# Mutating an antibody Fv against a cyanobacterial DUF2283 protein

The target is a DUF2283 domain-containing protein from Cyanophyceae, or possibly a single domain of it. Its binding site spans several β-strands and adjoining loops, mixing hydrophobic and aromatic side chains with many acidic ones.

Target sequence: MNSIKYDPETDAAYLRIQDGNYIESEEISDGVILDYDENDNVIAVEFLGVSTLSPSHWQKLQSQLPAIAYGQLQAFFANPIHA

Starting Fv: VH: QVQLPESGPRLVKPSETLSLTCSVSGERIIKRIATWTWIRQHPGKGLEWIGNIYSNGKTRYSPSLKTRLTISIDTSKNQFYLRLNSATAADTAVYYCARILESFTLSPGGDGGRAVWGQGTTVTVSS VL: DIVMTQSPLSLPVTPGEPASISCRSSQSLLNSDGNNLLDWYLQKPGQSPQLLIYLASNRASGVPDRFSGSGSGTYFTLKISRVEAEDVGVYYCMQDRQKPFTFGQGTKVEIK

Predicted complex (target, then binder):
């Protein structure tokens, strides 16, 4: 099941990890944002400029994202349907 | 609490540029998927979407205004802007700025912050 | 452009009675996720528009239970189960299925 949304006109991607009430966001690197609920659970990952992320940037994200989110994103961007 | 006051000249001469600023407080304009939006309302009429900008500078414009329209953003000042060139009397309206989250980021029962509007500012285009 | 058509355009009401406003779109507002991309807004006299309903049927935070939205595809309804004096103003539907976002003409609700 793929819950990733991608808009090629803005080069924006959104991955919902779980339901929750949005409280705040943290930009963890340029154009990569985690959304949190009131209990500091990550509820979504947002990307602006996702197609311009370098290979080294992608590799750094492996340690910064929940493992499930990284796997879903990696599978999504390896798939040519999003291009 | 998020607020989006609009500011700028209230009287614009025909052929000149209509310029407005939306100053965002209570929330940072961050690199997230939200539209920073301009909407207007002509006297006695309904609402018209003008266009929006994302925090990365990408824009979407109403086709009817596209050739005269520029929307820009300055994240360091937490502001975004409207410029409408070659103003005519038909541009007389109340202008609103708004932060509208993209629909694909919403969920049932979870997100009451879908849209926040400014209070609006009246711009009259007259000689 | 998706054309949004509201009915009625004027709705005089008596406090305590129900009210119903409809909105039709020239194209389906249903997206691939099964969500209908339609908002309802209320513009009270002298104020900016305020969100009432998003995704066709979800009440925004702080919106009283007497407001409900329903519909799918091209036909949508906003209902007020018991109108109160503070509910007067102009109601707009808006689609964000595609840009440009477009609004209905508005329905003016007023006490008769």
């Amino acid at each position: 099941m793929n819950s990733i949304k991608y808009d090629p006109e803005t080069d924006a991607a959104y991955l919902r990890i779980q339901d929750g009430n949005y409280i705040e966001s943290e930009e963890i690197s340029d154009g990569v944002i985690l959304d949190y609920d009131e209990n500091d659970n990550v509820i979504a990952v947002e990307f602006l400029g996702v197609s311009t992320l370098s290979p080294s940037h992608w590799q750094k994200l492996q340690s910064q994202l929940p493992a499930i989110a990284y796997g879903q994103l990696q599978a999504f961007f390896a798939n040519p349907i999003h291009a | 609490q998020v607020q989006l006051p609009e500011s700028g000249p209230r009287l614009v001469k025909p052929s000149e540029t209509l310029s407005l600023t939306c100053s965002v407080s209570g929330e940072r304009i961050i690199k997230r998927i939200a539209t920073w939006t301009w909407i207007r309302q002509h006297p006695g009429k309904g609402l018209e979407w003008i266009g929006n900008i994302y925090s990365n500078g990408k824009t979407r414009y109403s086709p009817s205004l596209k050739t005269r329209l520029t929307i820009s953003i300055d994240t360091s000042k937490n502001q975004f802007y409207l410029r409408l060139n070659s103003a005519t009397a038909a541009d007389t309206a109340v202008y609103y700025c708004a932060r509208i989250l993209e629909s694909f980021t919403l969920s049932p029962g979870g997100d009451g912050g879908r849209a926040v509007w400014g209070q609006g500012t009246t711009v009259t285009v007259s000689s | 452009d998706i054309v949004m058509t509201q009915s009625p355009l004027s709705l005089p009401v008596t406090p305590g009675e129900p009210a119903s406003i409809s909105c039709r779109s020239s194209q389906s507002l249903l997206n691939s996720d099964g969500n209908n991309l339609l908002d309802w807004y209320l513009q009270k006299p002298g104020q900016s528009p305020q969100l009432l309903i998003y995704l066709a049927s979800n009440r925004a935070s702080g919106v009283p239970d007497r407001f409900s939205g329903s519909g799918s595809g091209t036909y949508f309804t906003l209902k007020i189960s018991r109108v109160e004096a503070e509910d007067v103003g102009v109601y707009y539907c808006m689609q964000d299925r595609q840009k440009p976002f477009t609004f209905g003409q508005g329905t003016k609700v007023e006490i008769k």

Binder residues carry H: or L: for the heavy or light chain and are numbered sequentially along each, while target residues have no prefix. All structures and binding outcomes here are in silico predictions from a model of the interface, not measurements.

In the starting CDR-H1, H:Ile33 rests against Ala12, Tyr14 and Glu46, while H:Lys31 and H:Arg32 pair with acidic residues. CDR-H2 meets the Glu9–Thr10 loop, CDR-H3 covers Tyr14, and L:Asp33 pairs with Lys5. Each mutant is compared with the parent, the best design so far, and its mutations carry forward only if it outperforms that parent.

## H:lysine 31 to phenylalanine, H:threonine 105 to alanine, H:serine 107 to proline

This triple mutant performs on a par with the parent in silico. H:Phe31 trades salt bridges with Glu27 and Asp30 for packing against Ser25, Glu27 and Ile33. H:Ala105 stays on Tyr14 but loses the backbone hydrogen bond to Arg16. H:Pro107 meets Tyr22, and H:Pro108 gains contact with Arg16 and Asp19. Gains and losses may cancel.

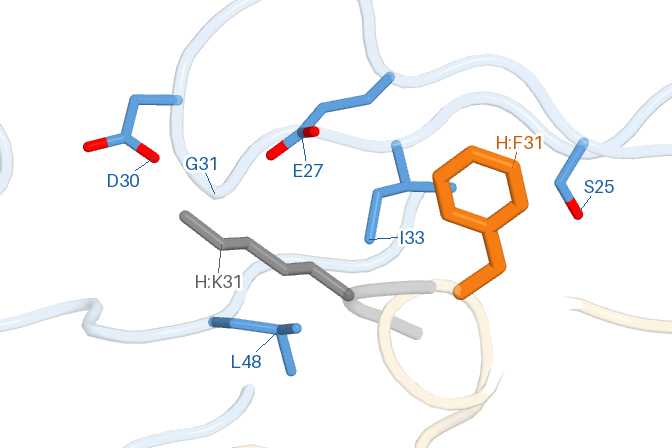
H:lysine 31 to phenylalanine, with the old side chain gray, the new one orange, and target residues including Ser25, Glu27, Asp30 and Ile33 blue. These views use one predicted model apiece and draw its polar contacts as dashes; the text counts only contacts that most of the models share.

## H:lysine 31 to tyrosine, H:arginine 32 to leucine, H:arginine 60 to valine

Together, these mutations underperform in silico. The parent's three basic side chains form salt bridges: H:Lys31 with Glu27 and Asp30, H:Arg32 with Glu46, and H:Arg60 with Glu9. The mutant cannot be placed reliably, so lost charge complementarity is only a likely explanation.

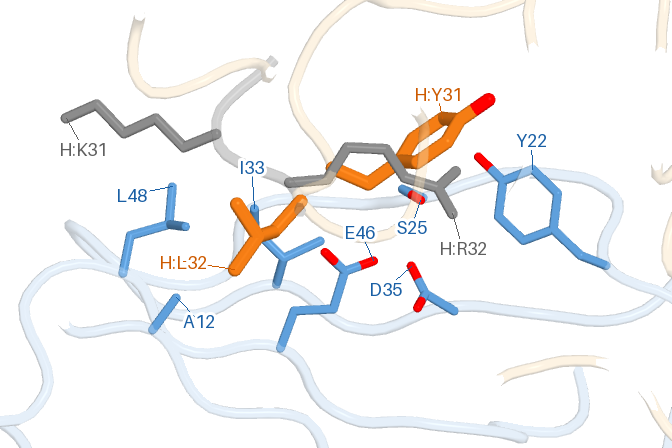
H:arginine 32 to leucine and H:lysine 31 to tyrosine, with target Tyr22, Ile33 and Glu46.

## H:lysine 31 to phenylalanine

Alone, the phenylalanine outperforms the lysine in silico, and this mutant becomes the parent. The salt bridges to Glu27 and Asp30 again give way to contacts with Ser25, Glu27 and Ile33, and H:Arg32 loses its hydrogen bond to Tyr22. Covering this partly nonpolar strand surface appears to be worth more than the ion pairs.

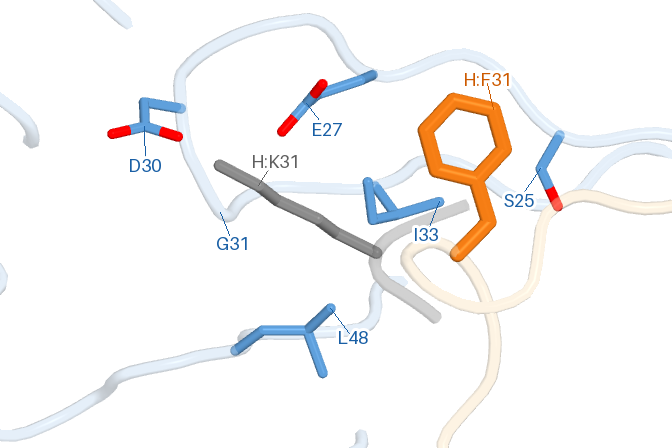
H:lysine 31 to phenylalanine beside target Ser25, Glu27, Asp30 and Ile33.

## H:serine 107 to proline

The proline mutant underperforms in silico. In the current parent, H:Ser107 hydrogen-bonds to Arg16. Proline still touches Arg16 but loses that bond, and the backbone bond from H:Thr105 to Arg16 also disappears. With no hydroxyl and a constrained backbone, proline probably suits this polar contact less well.

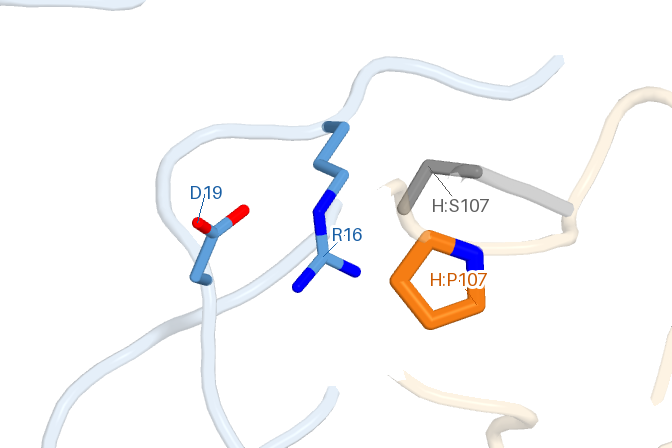
H:serine 107 to proline near target Arg16 and Asp19.

## H:glycine 109 to asparagine

Asparagine here roughly matches the parent in silico and is not kept. Glycine only grazes Asp19, whereas asparagine lies against it and forms a hydrogen bond. H:Thr105 gains a backbone bond to Tyr14, but H:Ser107 loses its bond to Arg16, suggesting an even exchange of polar contacts.

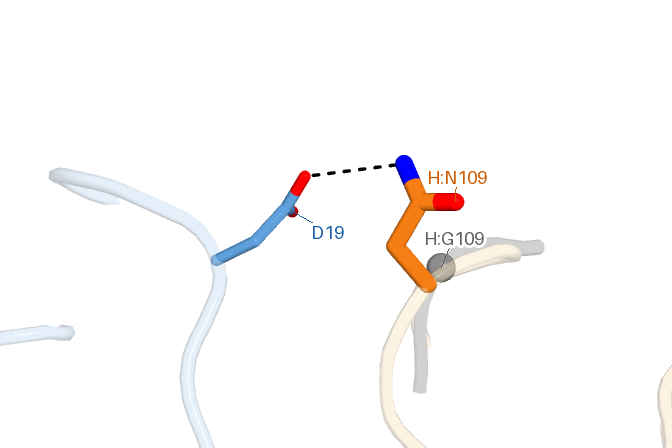
H:glycine 109 to asparagine next to target Asp19.

## H:phenylalanine 104 to proline

In silico, this proline underperforms by a wide margin. The parent's ring lies across Lys5, Asp7 and Tyr14, and the mutant has no dependable modelled placement. Proline likely removes a broad packing surface and may also distort CDR-H3.

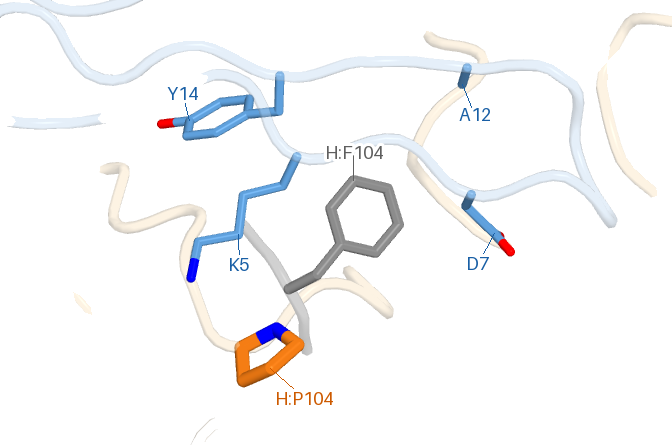
H:phenylalanine 104 to proline, overlaid on the parent's pose, with target Lys5, Asp7 and Tyr14.

## H:isoleucine 33 to tryptophan, H:arginine 60 to aspartate, H:glutamate 102 to arginine

The combination severely underperforms in silico, and its pose is uncertain. H:Ile33 normally fits among Ala12, Tyr14, Glu46 and Leu48, where tryptophan may be too bulky. H:Asp60 replaces the salt-bridge partner of Glu9 with a like charge. H:Arg102 could relieve repulsion between H:Glu102 and Asp7, but its separate effect is unknown.

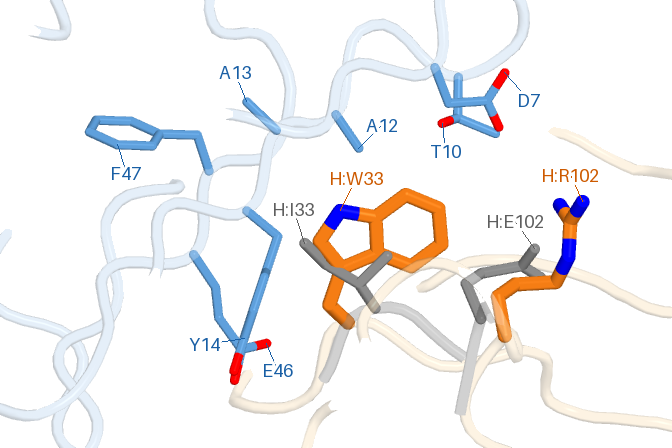
H:isoleucine 33 to tryptophan and H:glutamate 102 to arginine, with target Asp7, Ala12, Tyr14 and Glu46.

## H:asparagine 56 to threonine, H:phenylalanine 104 to tyrosine, H:serine 107 to glutamate

This mutant underperforms the parent in silico. H:Thr56 loses the asparagine's hydrogen bond to the Thr10 backbone, while H:Tyr104 keeps the phenylalanine's packing partners. H:Glu107 replaces a hydrogen bond to Arg16 with a salt bridge but sits close to acidic Asp19. That repulsion and the lost Thr10 bond are both plausible costs.

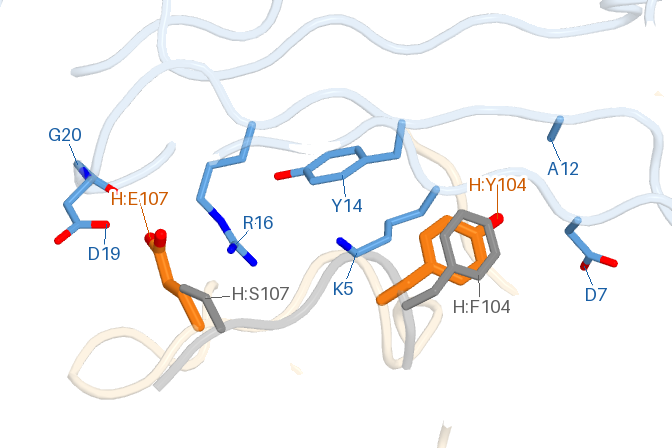
H:phenylalanine 104 to tyrosine and H:serine 107 to glutamate, with target Lys5, Tyr14, Arg16 and Asp19.

## H:glycine 110 to asparagine, L:arginine 97 to leucine

The pair outperforms in silico, and both mutations carry forward. Their direct contacts explain little: H:Gly110 brushes Arg16, H:Asn110 brushes Tyr14, Gly20 and Tyr22, and neither residue at L:97 keeps hold of the target.

Elsewhere, H:Arg28 gains a salt bridge with Glu27, and backbone hydrogen bonds form from H:Arg32 to Glu46 and from H:Thr105 to Tyr14. H:Phe31 leaves Glu27, and H:Ser107 loses its bond to Arg16. The benefit may come from this wider resettling.

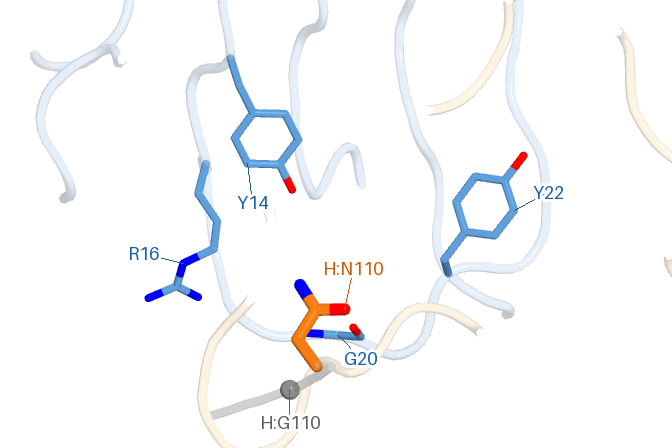
H:glycine 110 to asparagine among target Tyr14, Arg16, Gly20 and Tyr22.

## H:glutamate 27 to lysine, H:serine 55 to arginine, H:arginine 60 to lysine

These three mutations outperform in silico and define the next parent. H:Arg55 lies against Leu48, which serine scarcely reaches, and H:Lys60 preserves the salt bridge with Glu9. H:Glu27 skims Tyr22, while H:Lys27 has no consistent partner. The added packing and greater positive charge near an acidic target may both help, though neither is isolated.

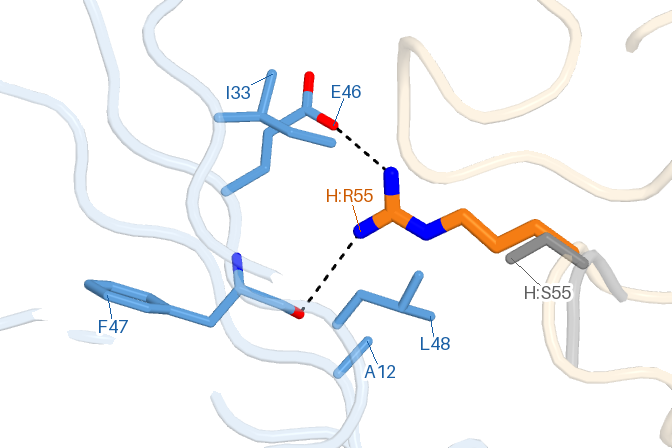
H:serine 55 to arginine near target Ile33, Glu46 and Leu48.

## H:phenylalanine 31 to asparagine, H:asparagine 110 to leucine

This double mutant greatly underperforms in silico. H:Phe31 now touches Ile33 only lightly, and H:Asn31 makes similarly faint contact with Glu27 and Ile33. In this parent, H:Asn110 hydrogen-bonds to the Gly20 backbone; leucine instead leans on Arg16 and Tyr22. Losing the ring, the hydrogen bond or both could be responsible.

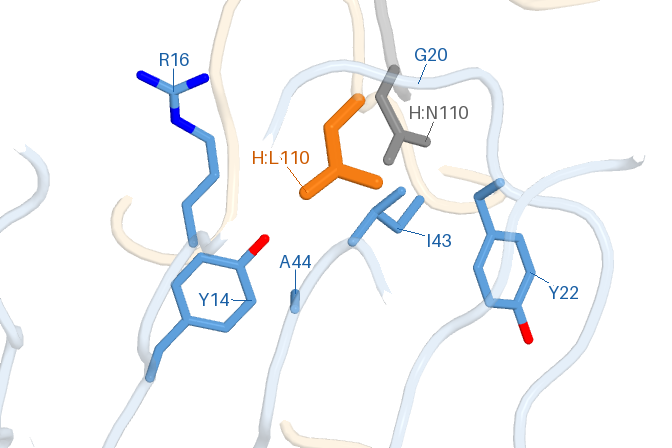
H:asparagine 110 to leucine, with the parent overlaid on the mutant's pose, near target Arg16, Gly20 and Tyr22.

## H:lysine 27 to glutamate, H:threonine 105 to alanine, H:asparagine 110 to glycine

Combining two reversions with an alanine underperforms in silico. Position H:27 remains without a stable partner. H:Ala105 keeps Tyr14 and adds a backbone bond to it. H:Gly110 gives up the bond to Gly20, although H:Ser107 picks one up and H:Pro108 meets Arg16. The cost may lie in CDR-H1, where H:Arg32 loses its Glu46 salt bridge and H:Ile33 leaves Ala12.

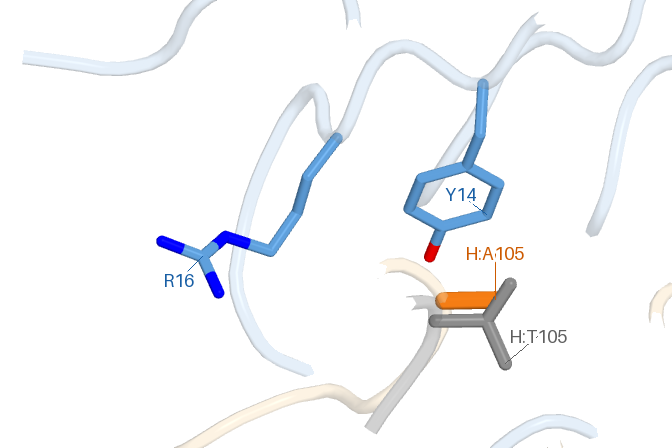
H:threonine 105 to alanine beside target Tyr14 and Arg16.

## H:phenylalanine 31 to glutamate

Glutamate underperforms phenylalanine dramatically in silico. Light contact with Ile33 is replaced by a backbone hydrogen bond to Ser25, and H:Lys60 gains packing against Glu9. These contacts do not explain so large a drop. A reasonable inference is that negative charge is poorly tolerated near Glu27 and nonpolar Ile33.

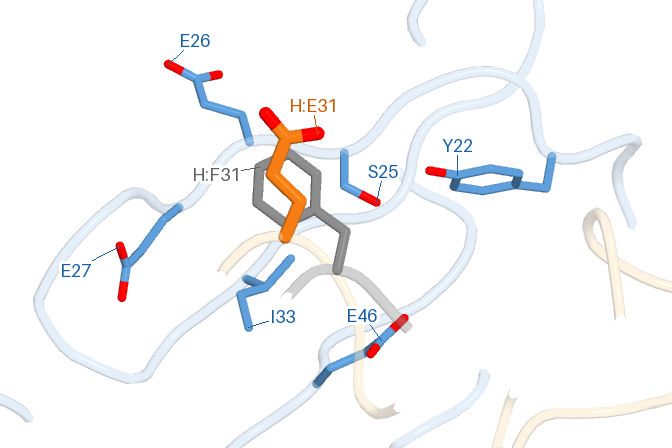
H:phenylalanine 31 to glutamate near target Ser25, Glu26, Glu27 and Ile33.

## H:isoleucine 30 to leucine, H:arginine 32 to tyrosine

With these two mutations, the Fv underperforms heavily in silico. H:Leu30 retains little of the isoleucine's contact with target Ile33. H:Tyr32 gives up Tyr22 and the Glu46 salt bridge, settling against Thr10, Ala12 and Leu48 with a hydrogen bond to Thr10 and a backbone bond to Glu46. H:Lys58 also loses its packing against Glu9. The new contacts apparently cannot replace the original arrangement.

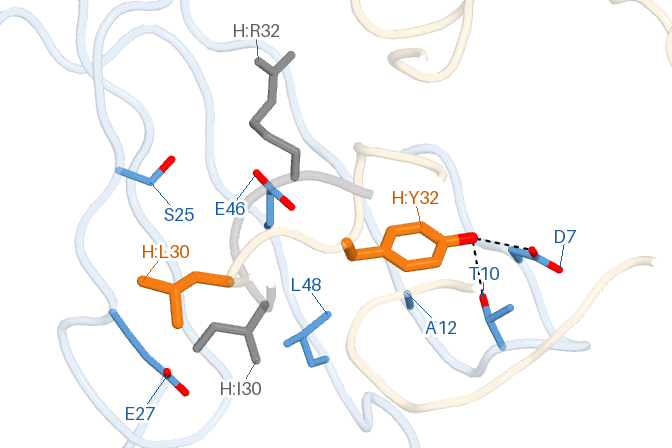
H:arginine 32 to tyrosine and H:isoleucine 30 to leucine, with target Thr10, Ala12, Glu46 and Leu48.

## H:arginine 32 to asparagine, H:threonine 105 to aspartate, L:aspartate 33 to glutamate

This set underperforms by a large margin in silico and yields no trustworthy pose. In the parent, H:Arg32 engages Tyr22 and Glu46, H:Thr105 rests on Tyr14, and L:Asp33 pairs with Lys5. Asparagine cannot form the Glu46 salt bridge, and aspartate may suit the aromatic surface poorly. The light-chain mutation keeps its charge but changes its reach.

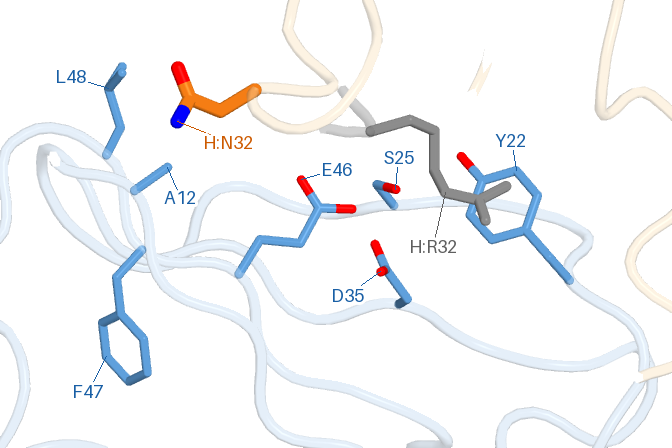
H:arginine 32 to asparagine, overlaid on the parent's pose, with target Tyr22, Asp35 and Glu46.

## H:isoleucine 33 to phenylalanine, H:leucine 106 to phenylalanine

In silico, the two phenylalanines underperform severely. H:Phe33 keeps Ala12 and makes a backbone bond to Glu46, but loses packing against Tyr14 and Glu46. The H:Arg32 salt bridge and the contact between H:Phe104 and Asp7 also vanish.

H:Phe106 makes a backbone bond to Arg16 where leucine has no lasting contact, and further contacts appear at Thr10, Arg16 and Tyr22. These gains seem too small to offset a disrupted center, possibly crowded by the ring at H:33.

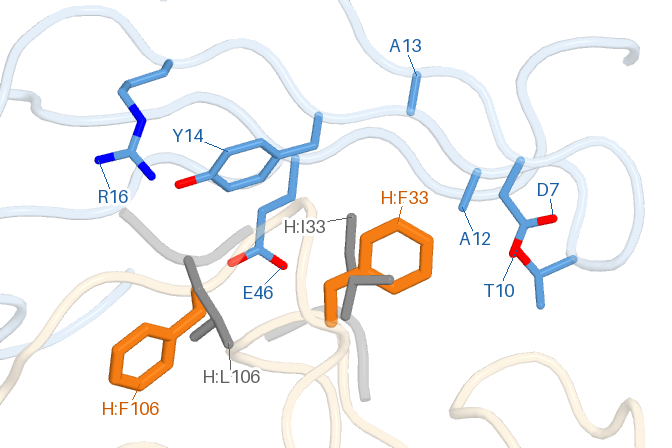
H:isoleucine 33 to phenylalanine and H:leucine 106 to phenylalanine, with target Ala12, Tyr14, Arg16 and Glu46.

## H:lysine 27 to asparagine

The asparagine mutant is about level with the parent in silico and is not kept. Unlike lysine, it hydrogen-bonds to Tyr22, but H:Glu102 now sits close to the like-charged Asp7. The two effects may balance.

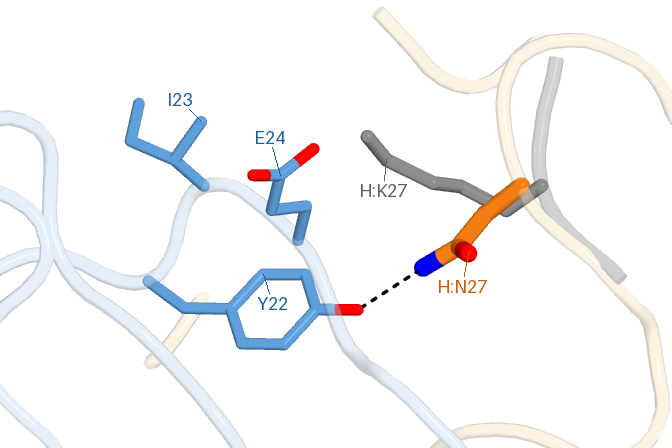
H:lysine 27 to asparagine near target Tyr22, Ile23 and Glu24.

## The resulting Fv and what the target favors

Best design: VH: QVQLPESGPRLVKPSETLSLTCSVSGKRIIFRIATWTWIRQHPGKGLEWIGNIYRNGKTKYSPSLKTRLTISIDTSKNQFYLRLNSATAADTAVYYCARILESFTLSPGNDGGRAVWGQGTTVTVSS VL: DIVMTQSPLSLPVTPGEPASISCRSSQSLLNSDGNNLLDWYLQKPGQSPQLLIYLASNRASGVPDRFSGSGSGTYFTLKISRVEAEDVGVYYCMQDLQKPFTFGQGTKVEIK

This Fv greatly outperforms the starting design in silico, with moderate confidence in its predicted interface. It carries H:glutamate 27 to lysine, H:lysine 31 to phenylalanine, H:serine 55 to arginine, H:arginine 60 to lysine, H:glycine 110 to asparagine and L:arginine 97 to leucine.

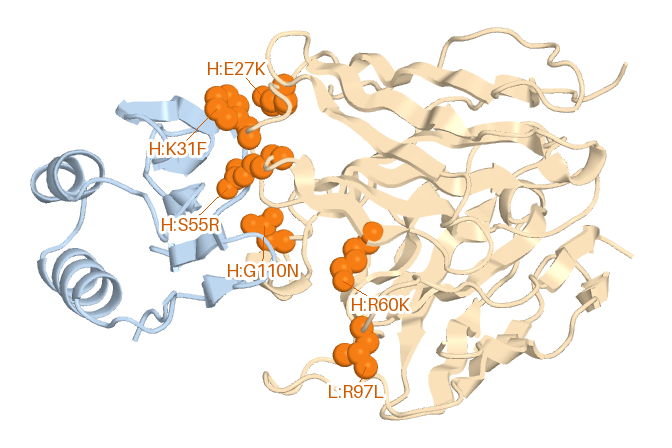
The whole final complex, with the target pale blue, the binder pale orange and side chains that differ from the start as orange spheres.

The predictions favor a hydrophobic center, with compact, branched H:Ile33 against Ala12, Tyr14 and Glu46, aromatic H:Phe104 across Lys5, Asp7 and Tyr14, and H:Ile30 on target Ile33. H:Thr105 adds cover over Tyr14. At H:31, single mutants favor phenylalanine over both lysine and glutamate, despite its light final contact.

Around that center, the favored designs match charges: H:Arg32 with Glu46, lysine or arginine at H:60 with Glu9, and L:Asp33 with Lys5. H:Asn56, H:Lys58 and H:Asn110 hydrogen-bond to target loop backbone, while H:Tyr54 and H:Arg55 cover Thr10 and Leu48. Support for these roles comes from modelled contacts and combined mutations.

The clearest things to avoid are glutamate at H:31 and proline at H:104 or, less severely, H:107. Mutants that replace H:Arg32 or put an aromatic ring at H:33 also consistently underperform in silico, though always alongside other mutations. Extra hydrogen bonds to Asp19 or Tyr22 bring no predicted gain on their own, so the predictions favor preserving the central packing and its surrounding salt bridges first.